Substitutions in a nanobody designed against Novel plant SNARE 13

Target, Novel plant SNARE 13 isoform X4 from Pentapetalae: MATSLQMSPQVEQILGEIRDNFRFLANGFQRLDKIKDSNRQSKQLEELKDKMVECKRLIKEFDREIKDEEGKNPPEVNKQLNDEKQSMIECAGSKARQGAAR

Starting nanobody (the binder), numbered sequentially along the chain: DVQLVESGGGLVQPGGSLRLSCAYSGSISRLDAMDWYRQAPGKERELVAGIYRRVSTGADSTNYADSVKGRFTISRDSAKNTVYLQMNSLKPEDTAVYYCNADFFTSDGDYKYWGQGTQVTVSS

Folding the sequences together gives this model.
């Protein structure tokens, strides 16, 4: 019996982009405190802030795509997709607080 | 400050059409996403349609509640800072106050703005 976690190609692509963004942010914040030059540090911080905004936009995109597909999915799949959405919202909030603390 | 102003509501017969407009102004230079919601008396506010710019392509994408698919069309005119909801084949159950809502995402915080609403009444 196959376990059915079903994602459309569109939803799967958006999720991958969100995960790539989170990886970029996690790595970027880790390295940020190691940059001694204030101009380079500020430039890196601005890039991280831009990526954070992009990540928030991707999460909105994910939310609307799963809503558009809701009638086509079993209830269990919709619940899993919404749980993933909420997890990503919480993670983005944590990253935003990391950026604001700097 | 961001201001959203809905217009275009009114009284229309079943089967008729209306076009709602949501004009936006203020300090926001780019609209990330715009949604239309509606609320009928005694009911919860529900999402009707949304338009958002895809990150990967920069092209607009749209979504619709099942109850309005094929009848309603959301669109954007960036030159006029306006989002439209074209409502065709209107039914009595479409009677509601229609609200536009905008999301604006920043590194410092997220902002959600609401208009004051425009009444749509579908009745003989």
């Amino acid at each position: 019996m196959a376990t059915s976690l079903q994602m459309s190609p569109q939803v799967e692509q958006i999720l991958g982009e969100i995960r790539d963004n989170f990886r970029f942010l996690a790595n970027g914040f880790q390295r940020l405190d190691k940059i001694k030059d204030s101009n380079r540090q500020s430039k890196q911080l601005e890039e991280l802030k831009d990526k954070m905004v992009e990540c928030k936009r991707l999460i909105k995109e994910f939310d609307r795509e799963i809503k558009d597909e809701e009638g086509k999915n079993p209830p269990e799949v919709n619940k899993q997709l919404n749980d993933e959405k909420q997890s990503m919202i919480e993670c983005a909030g944590s990253k935003a607080r990391q950026g604001a603390a700097r | 400050d961001v201001q959203l102003v809905e217009s275009g509501g009114g009284l229309v017969q079943p089967g008729g059409s209306l076009r709602l407009s949501c004009a936006y102004s203020g300090s926001i230079s780019r609209l990330d996403a715009m949604d239309w919601y509606r609320q009928a008396p005694g009911k919860e506010r529900e999402l009707v349609a949304g338009i958002y710019r895809r990150v990967s392509t920069g092209a607009d994408s749209t979504n619709y509640a099942d109850s309005v698919k094929g009848r309603f069309t959301i669109s954007r005119d960036s030159a006029k800072n306006t989002v439209y909801l074209q409502m065709n084949s209107l039914k009595p159950e479409d009677t509601a106050v229609y609200y536009c809502n905008a999301d604006f995402f920043t590194s410092d915080g997220d902002y959600k703005y609401w208009g004051q609403g425009t009444q749509v009444t579908v009745s003989s």

All structures and binding effects here are model predictions, and experiments might show otherwise.

Design 1. Substituting D to S at position 103, in CDR3, seemed to diminish predicted affinity relative to the starting binder, which remained the reference. D103 had formed a salt bridge with target K60, and the variant had no reliable pose. Serine is short and uncharged, so losing this ion pair was a plausible cause.

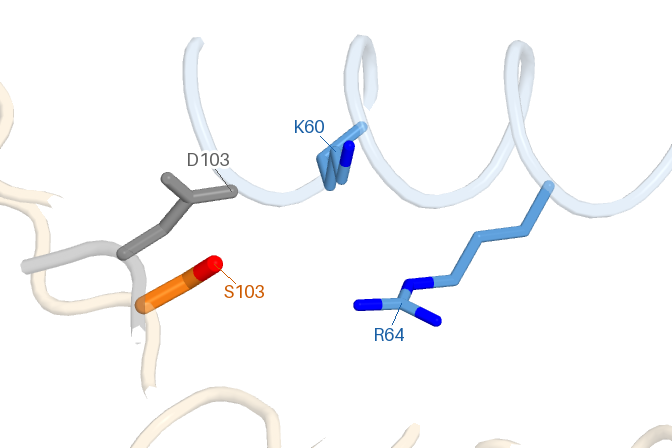
Binder D to S at position 103 beside target K60 and R64, with the old side chain gray, the new one orange and target residues blue. The close-ups each come from a single predicted structure, whose polar contacts are dashed; the description keeps to bonds found in a majority of the models.

Design 2. Combining R to L at position 30, V to I at position 55 and F to W at position 105 was predicted to be highly detrimental to binding, and the reference stood. R30 (CDR1) had sat near the like-charged target R57. V55 (CDR2) had packed against target E54, R57 and L58, and F105 (CDR3) against target K56, R57 and K60. The variant could not be placed confidently, and no single substitution could be blamed.

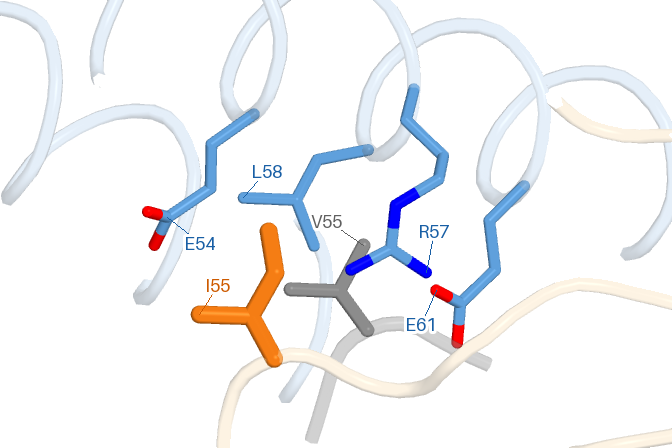
Binder V to I at position 55, with target E54, R57, L58 and E61.

Design 3. In the variant with V to L at position 55 alone, predicted recognition of the target was far poorer, so the substitution was dropped. Besides its packing, V55 had made a backbone hydrogen bond to target E61. Leucine is also hydrophobic and could keep that bond, so the contacts did not explain why no dependable pose emerged.

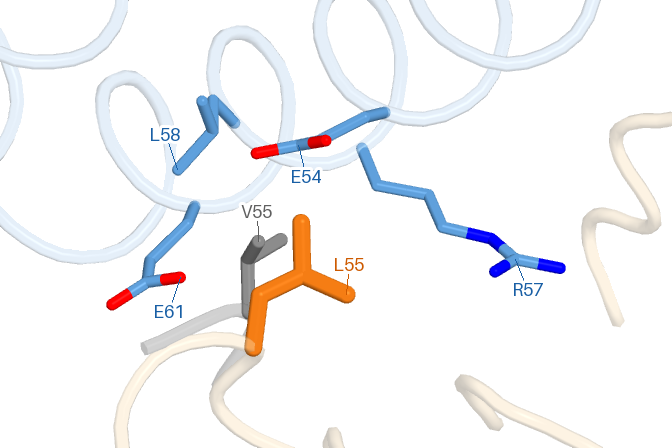
Binder V to L at position 55, with target E54, R57, L58 and E61.

Design 4. Changing D to G at position 35, in CDR1, appeared to diminish modelled affinity sharply and was not kept. D35 had formed salt bridges with both K60 and R64 of the target. Glycine can make neither, and the pose became uncertain, suggesting that the starting binder relied on this double pairing.

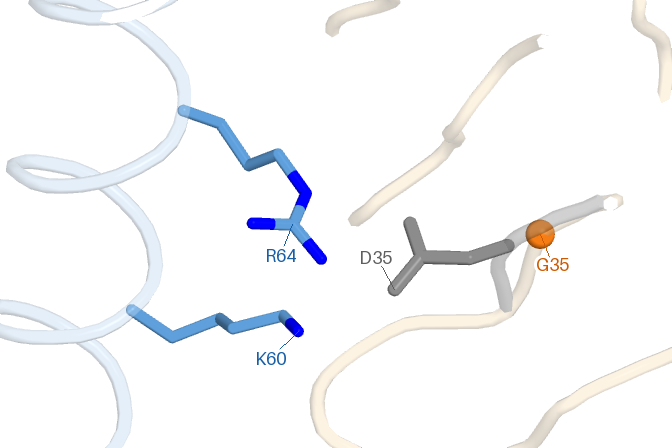
Binder D to G at position 35, overlaid on the reference pose, with target K60 and R64.

Design 5. Together, D to T at position 32, Y to A at position 52 and S to F at position 56 were computed to be very detrimental relative to the reference, which was retained. D32 (CDR1) had formed a salt bridge with target R57. Y52 (CDR2) had rested on target E61 and R64 and hydrogen-bonded to E65, while S56 (CDR2) only grazed target Q13 and E17. Lost contacts or added bulk could have contributed, but no clear pose was available to distinguish them.

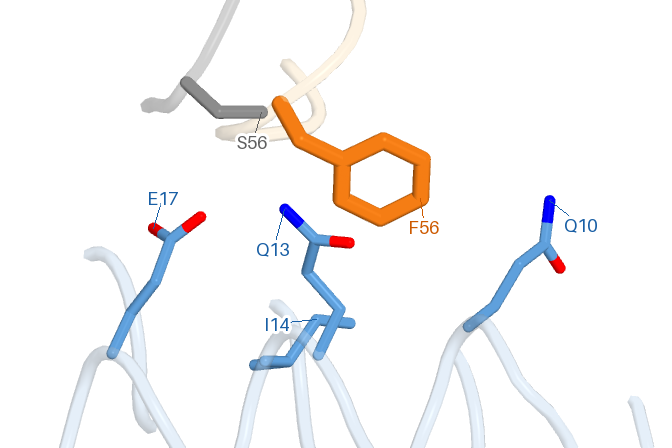
Binder S to F at position 56, with target Q10, Q13, I14 and E17.

Design 6. With D to R at position 35, predicted recognition was poorer, and aspartate stayed. The variant lacked a reliable pose. Arginine gave up the pairing with target K60 and R64 and might have repelled them, although charge alone did not explain why the decline was smaller than with glycine.

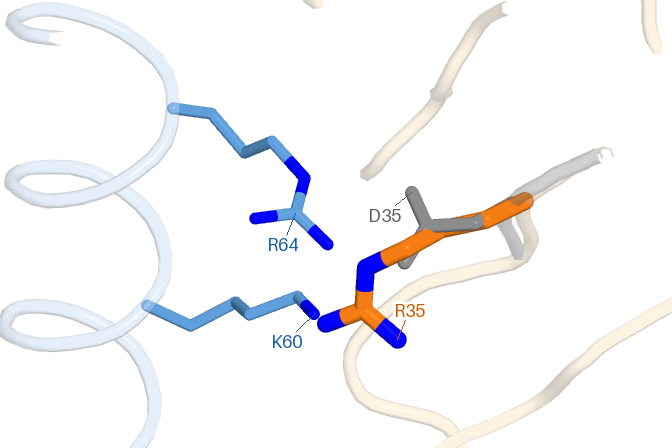
Binder D to R at position 35, overlaid on the reference pose, with target K60 and R64.

Design 7. On its own, F to W at position 105 seemed to weaken predicted affinity greatly and was set aside. F105 had lain against target K56, R57 and K60, whose long side chains offer nonpolar surface beneath their charged tips. The larger indole may have fitted poorly there, though the pose was too uncertain to show this.

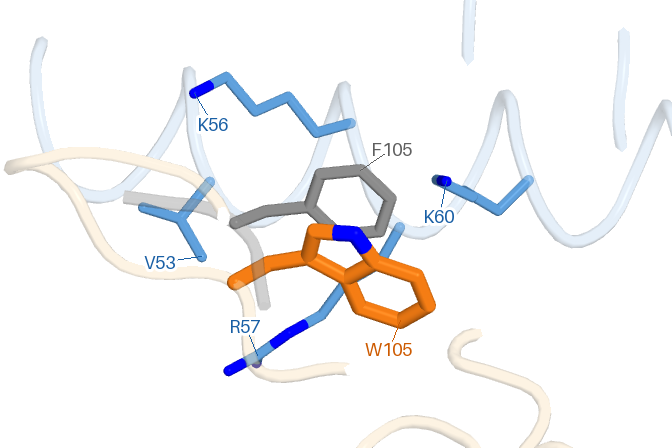
Binder F to W at position 105, with target V53, K56, R57 and K60.

Design 8. The combination of V to L at position 55, S to K at position 56 and D to E at position 110 was predicted to benefit binding and became the reference. Binder L55 kept valine's contacts. Unlike serine, binder K56 packed against target E17 and L58 and formed a salt bridge with E54, despite the nearby positive charge of target K51. In CDR3, D110 had paired with target K56, whereas E110 only brushed target K60.

Elsewhere, binder R54 gained packing on target I14 and a salt bridge with E17, and binder Y52 packed on target E65. Binder D35, L47 and T106 lost contacts with target K60, R64 and K56, respectively. Leucine's effect evidently depended on context, given design 3, but the gain could not be assigned to one substitution.

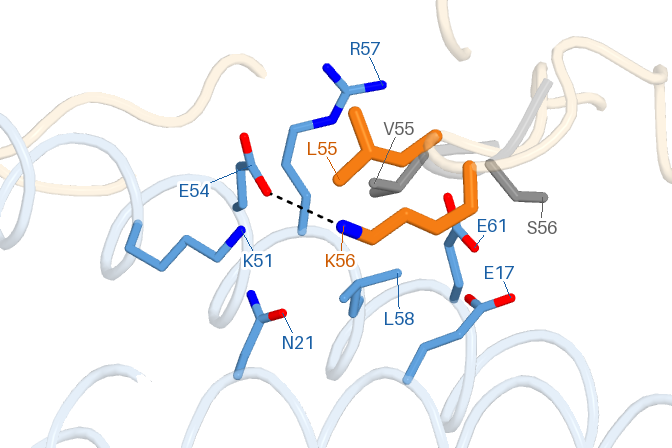
Binder V to L at position 55 and S to K at position 56, with target E17, K51, E54, R57, L58 and E61.

Design 9. In the variant with K to A at position 56, modelled recognition was far poorer, and lysine was retained. Alanine is too short to reproduce the packing on target E17 and L58 and cannot pair with target E54. No trustworthy pose remained, which suggested that the lysine anchored CDR2 in this reference.

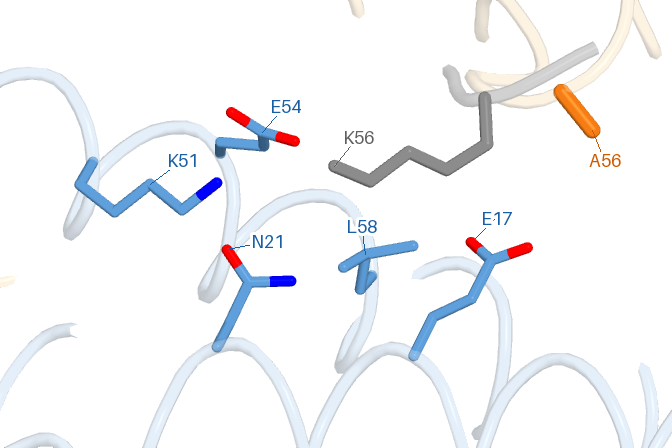
Binder K to A at position 56, with target E17, N21, K51, E54 and L58.

Design 10. Substituting T to I at position 57, in CDR2, appeared to reduce predicted affinity severely, leaving the reference unchanged. T57 had made only marginal contact with target Q13, too little to explain why the variant had no convincing pose.

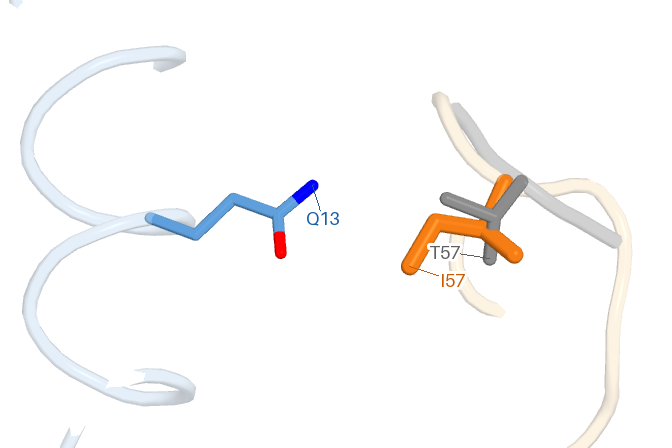
Binder T to I at position 57, with target Q13.

Design 11. Changing F to V at position 105 was computed to be beneficial relative to the reference and was carried forward. F105 had by then packed only on target R57 and K60, while V105 also reached target K56. Binder K112 no longer sat close to the like-charged target K60, although binder Y64 and K69 lost hydrogen bonds with target D68. Taken with the tryptophan result, this suggested that a compact side chain fitted better here.

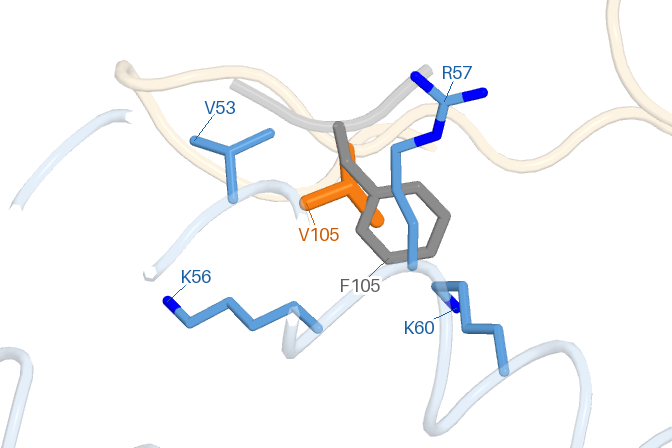
Binder F to V at position 105, with target V53, K56, R57 and K60.

Design 12. With Y to H at position 52, L to V at position 55 and K to E at position 112, predicted recognition was poorer, and none was adopted. H52 still packed on target E61 and R64, but lost tyrosine's packing and hydrogen bond with E65, bonding to R64 instead. Binder S61 also lost its hydrogen bond to target E65. V55 matched leucine's contacts, and neither residue at position 112 (CDR3) touched the target consistently. Disengagement from E65 was a possible cause, but was not isolated.

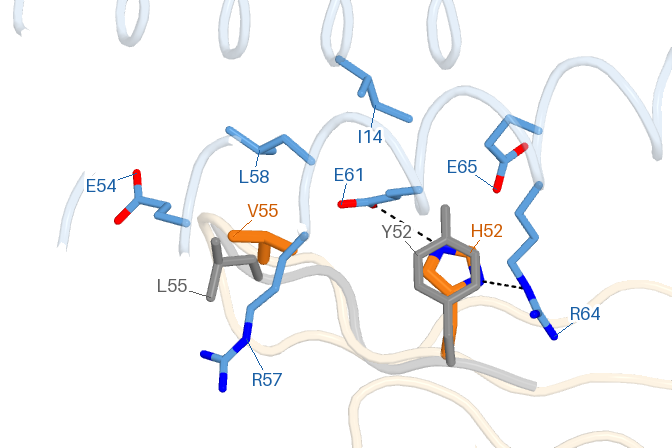
Binder Y to H at position 52 and L to V at position 55, with target E54, R57, L58, E61, R64 and E65.

Design 13. Jointly, D to E at position 35, L to Y at position 55 and D to N at position 103 seemed to diminish modelled affinity greatly, so the reference stood. The pose was unresolved. Glutamate lengthened the partner of target R64, tyrosine added bulk beside target E54, R57 and L58, and asparagine removed the charge paired with target K60. Any of these could have contributed.

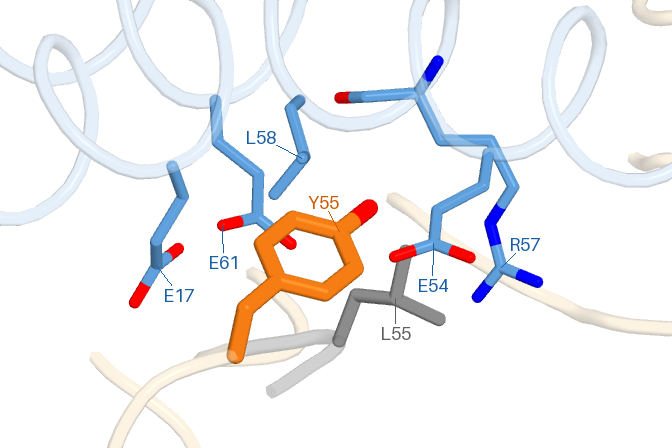
Binder L to Y at position 55, overlaid on the reference pose, with target E17, E54, R57, L58 and E61.

Design 14. Repeating D to G at position 35 was predicted to be roughly neutral for binding, and the reference kept aspartate. Its salt bridge with target R64 disappeared, while framework Y64 and K69 gained hydrogen bonds with target D68, and K69 also gained a salt bridge to it. Compared with design 4, D35 probably mattered less because it no longer paired with target K60 and other contacts supported the complex.

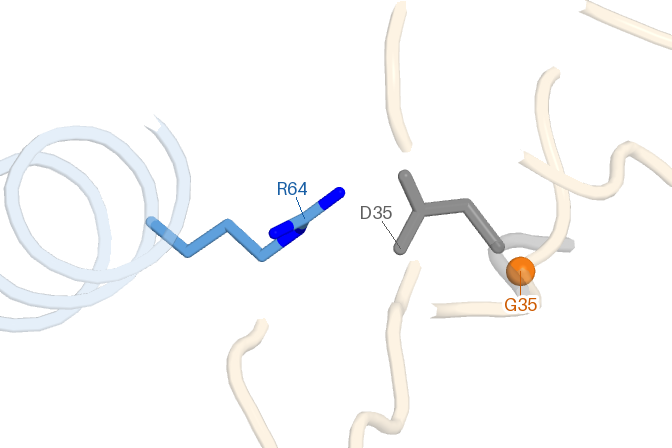
Binder D to G at position 35, with target R64.

Design 15. In the variant with R to V at position 54, in CDR2, computed recognition was much poorer, and arginine stayed. R54 only skimmed target Q10 and E61 in this reference, which did not account for the loss of a well-defined pose. Its salt bridge with target E17 in design 8 hinted that a positive charge suited this acidic region.

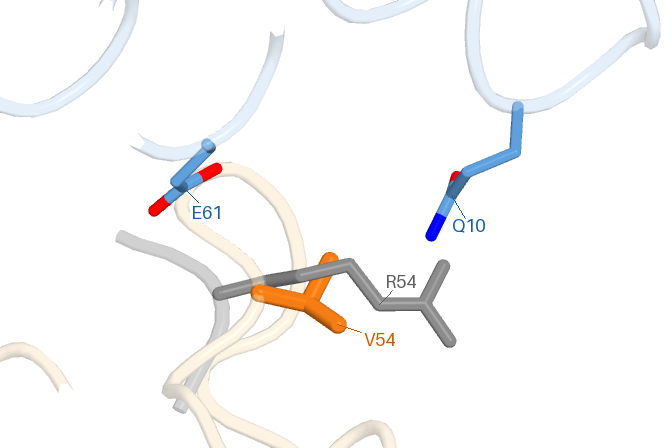
Binder R to V at position 54, overlaid on the reference pose, with target Q10 and E61.

Design 16. The set of D to Y at position 35, I to K at position 51 and V to I at position 105 appeared to lower predicted affinity and was not retained. Y35 made a hydrogen bond with target R64 in place of the salt bridge, and binder K51 (CDR2) lost isoleucine's faint contact with that residue. I105 packed on target K56 and R57 but no longer on K60, which binder K112 again approached. Binder D103 gained a salt bridge with target R64, and binder K56 packed on target E54. These mixed changes singled out no cause.

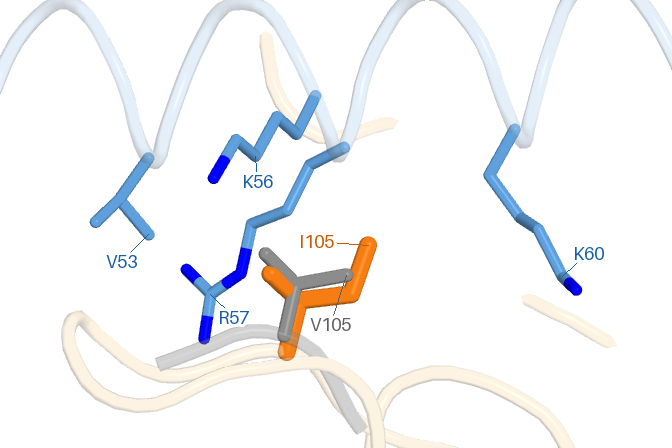
Binder V to I at position 105, with target V53, K56, R57 and K60.

Design 17. Substituting A to W at position 33, in CDR1, was predicted to be beneficial for binding and gave the new reference. Alanine had scarcely reached target R64, whereas tryptophan packed against target R57, K60, E61 and R64. Binder R53 gained a backbone hydrogen bond to target R57, and framework N63 gained packing on target R64 and a hydrogen bond to E65. The broad ring on these long side chains probably outweighed the losses: binder D32's salt bridge and V105's packing with target R57, and binder Y52's packing on target R64.

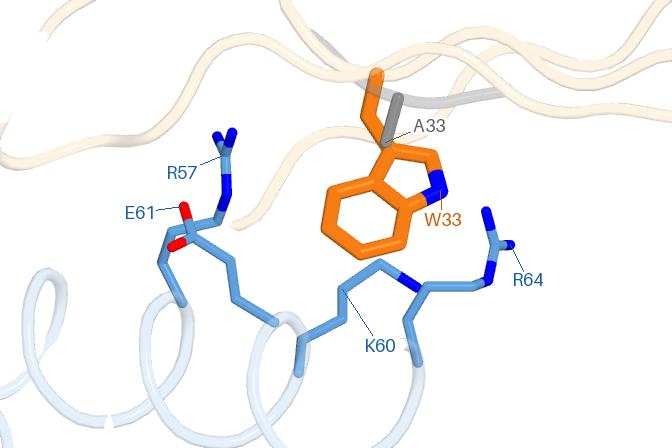
Binder A to W at position 33, with target R57, K60, E61 and R64.

Design 17 was the best overall, with a confidently modelled interface and far better predicted binding than the start. It carried W33, L55, K56, V105 and E110.

Final sequence: DVQLVESGGGLVQPGGSLRLSCAYSGSISRLDWMDWYRQAPGKERELVAGIYRRLKTGADSTNYADSVKGRFTISRDSAKNTVYLQMNSLKPEDTAVYYCNADFVTSDGEYKYWGQGTQVTVSS

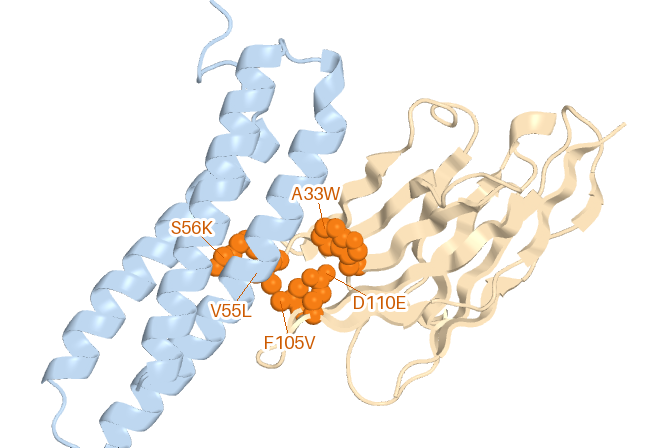
The final complex, with the target pale blue, the binder pale orange and side chains that differ from the start as orange spheres.

On this helical target, the predictions favored a binder that packs against long charged side chains while complementing their charges. Around target K56, R57, K60 and R64, they favored a broad aromatic at binder position 33, a compact valine at 105 and aspartate at 103. Binder E110 also paired with target K60 in the final complex, though it was never tested alone. Binder D35 paired with target R64 but appeared dispensable in a later reference.

Toward target E17, E54 and E61, the predictions favored long, positive side chains at binder positions 54 and 56. Between them, leucine at 55 packed on target L58 and was favored only in the background containing binder K56 and E110. Binder Y52, S61 and N63 supplied hydrogen bonds to target E65. The predictions argued against removing the charges at binder positions 54, 56 and 103, and against arginine at 35, isoleucine at 57 or tryptophan at 105.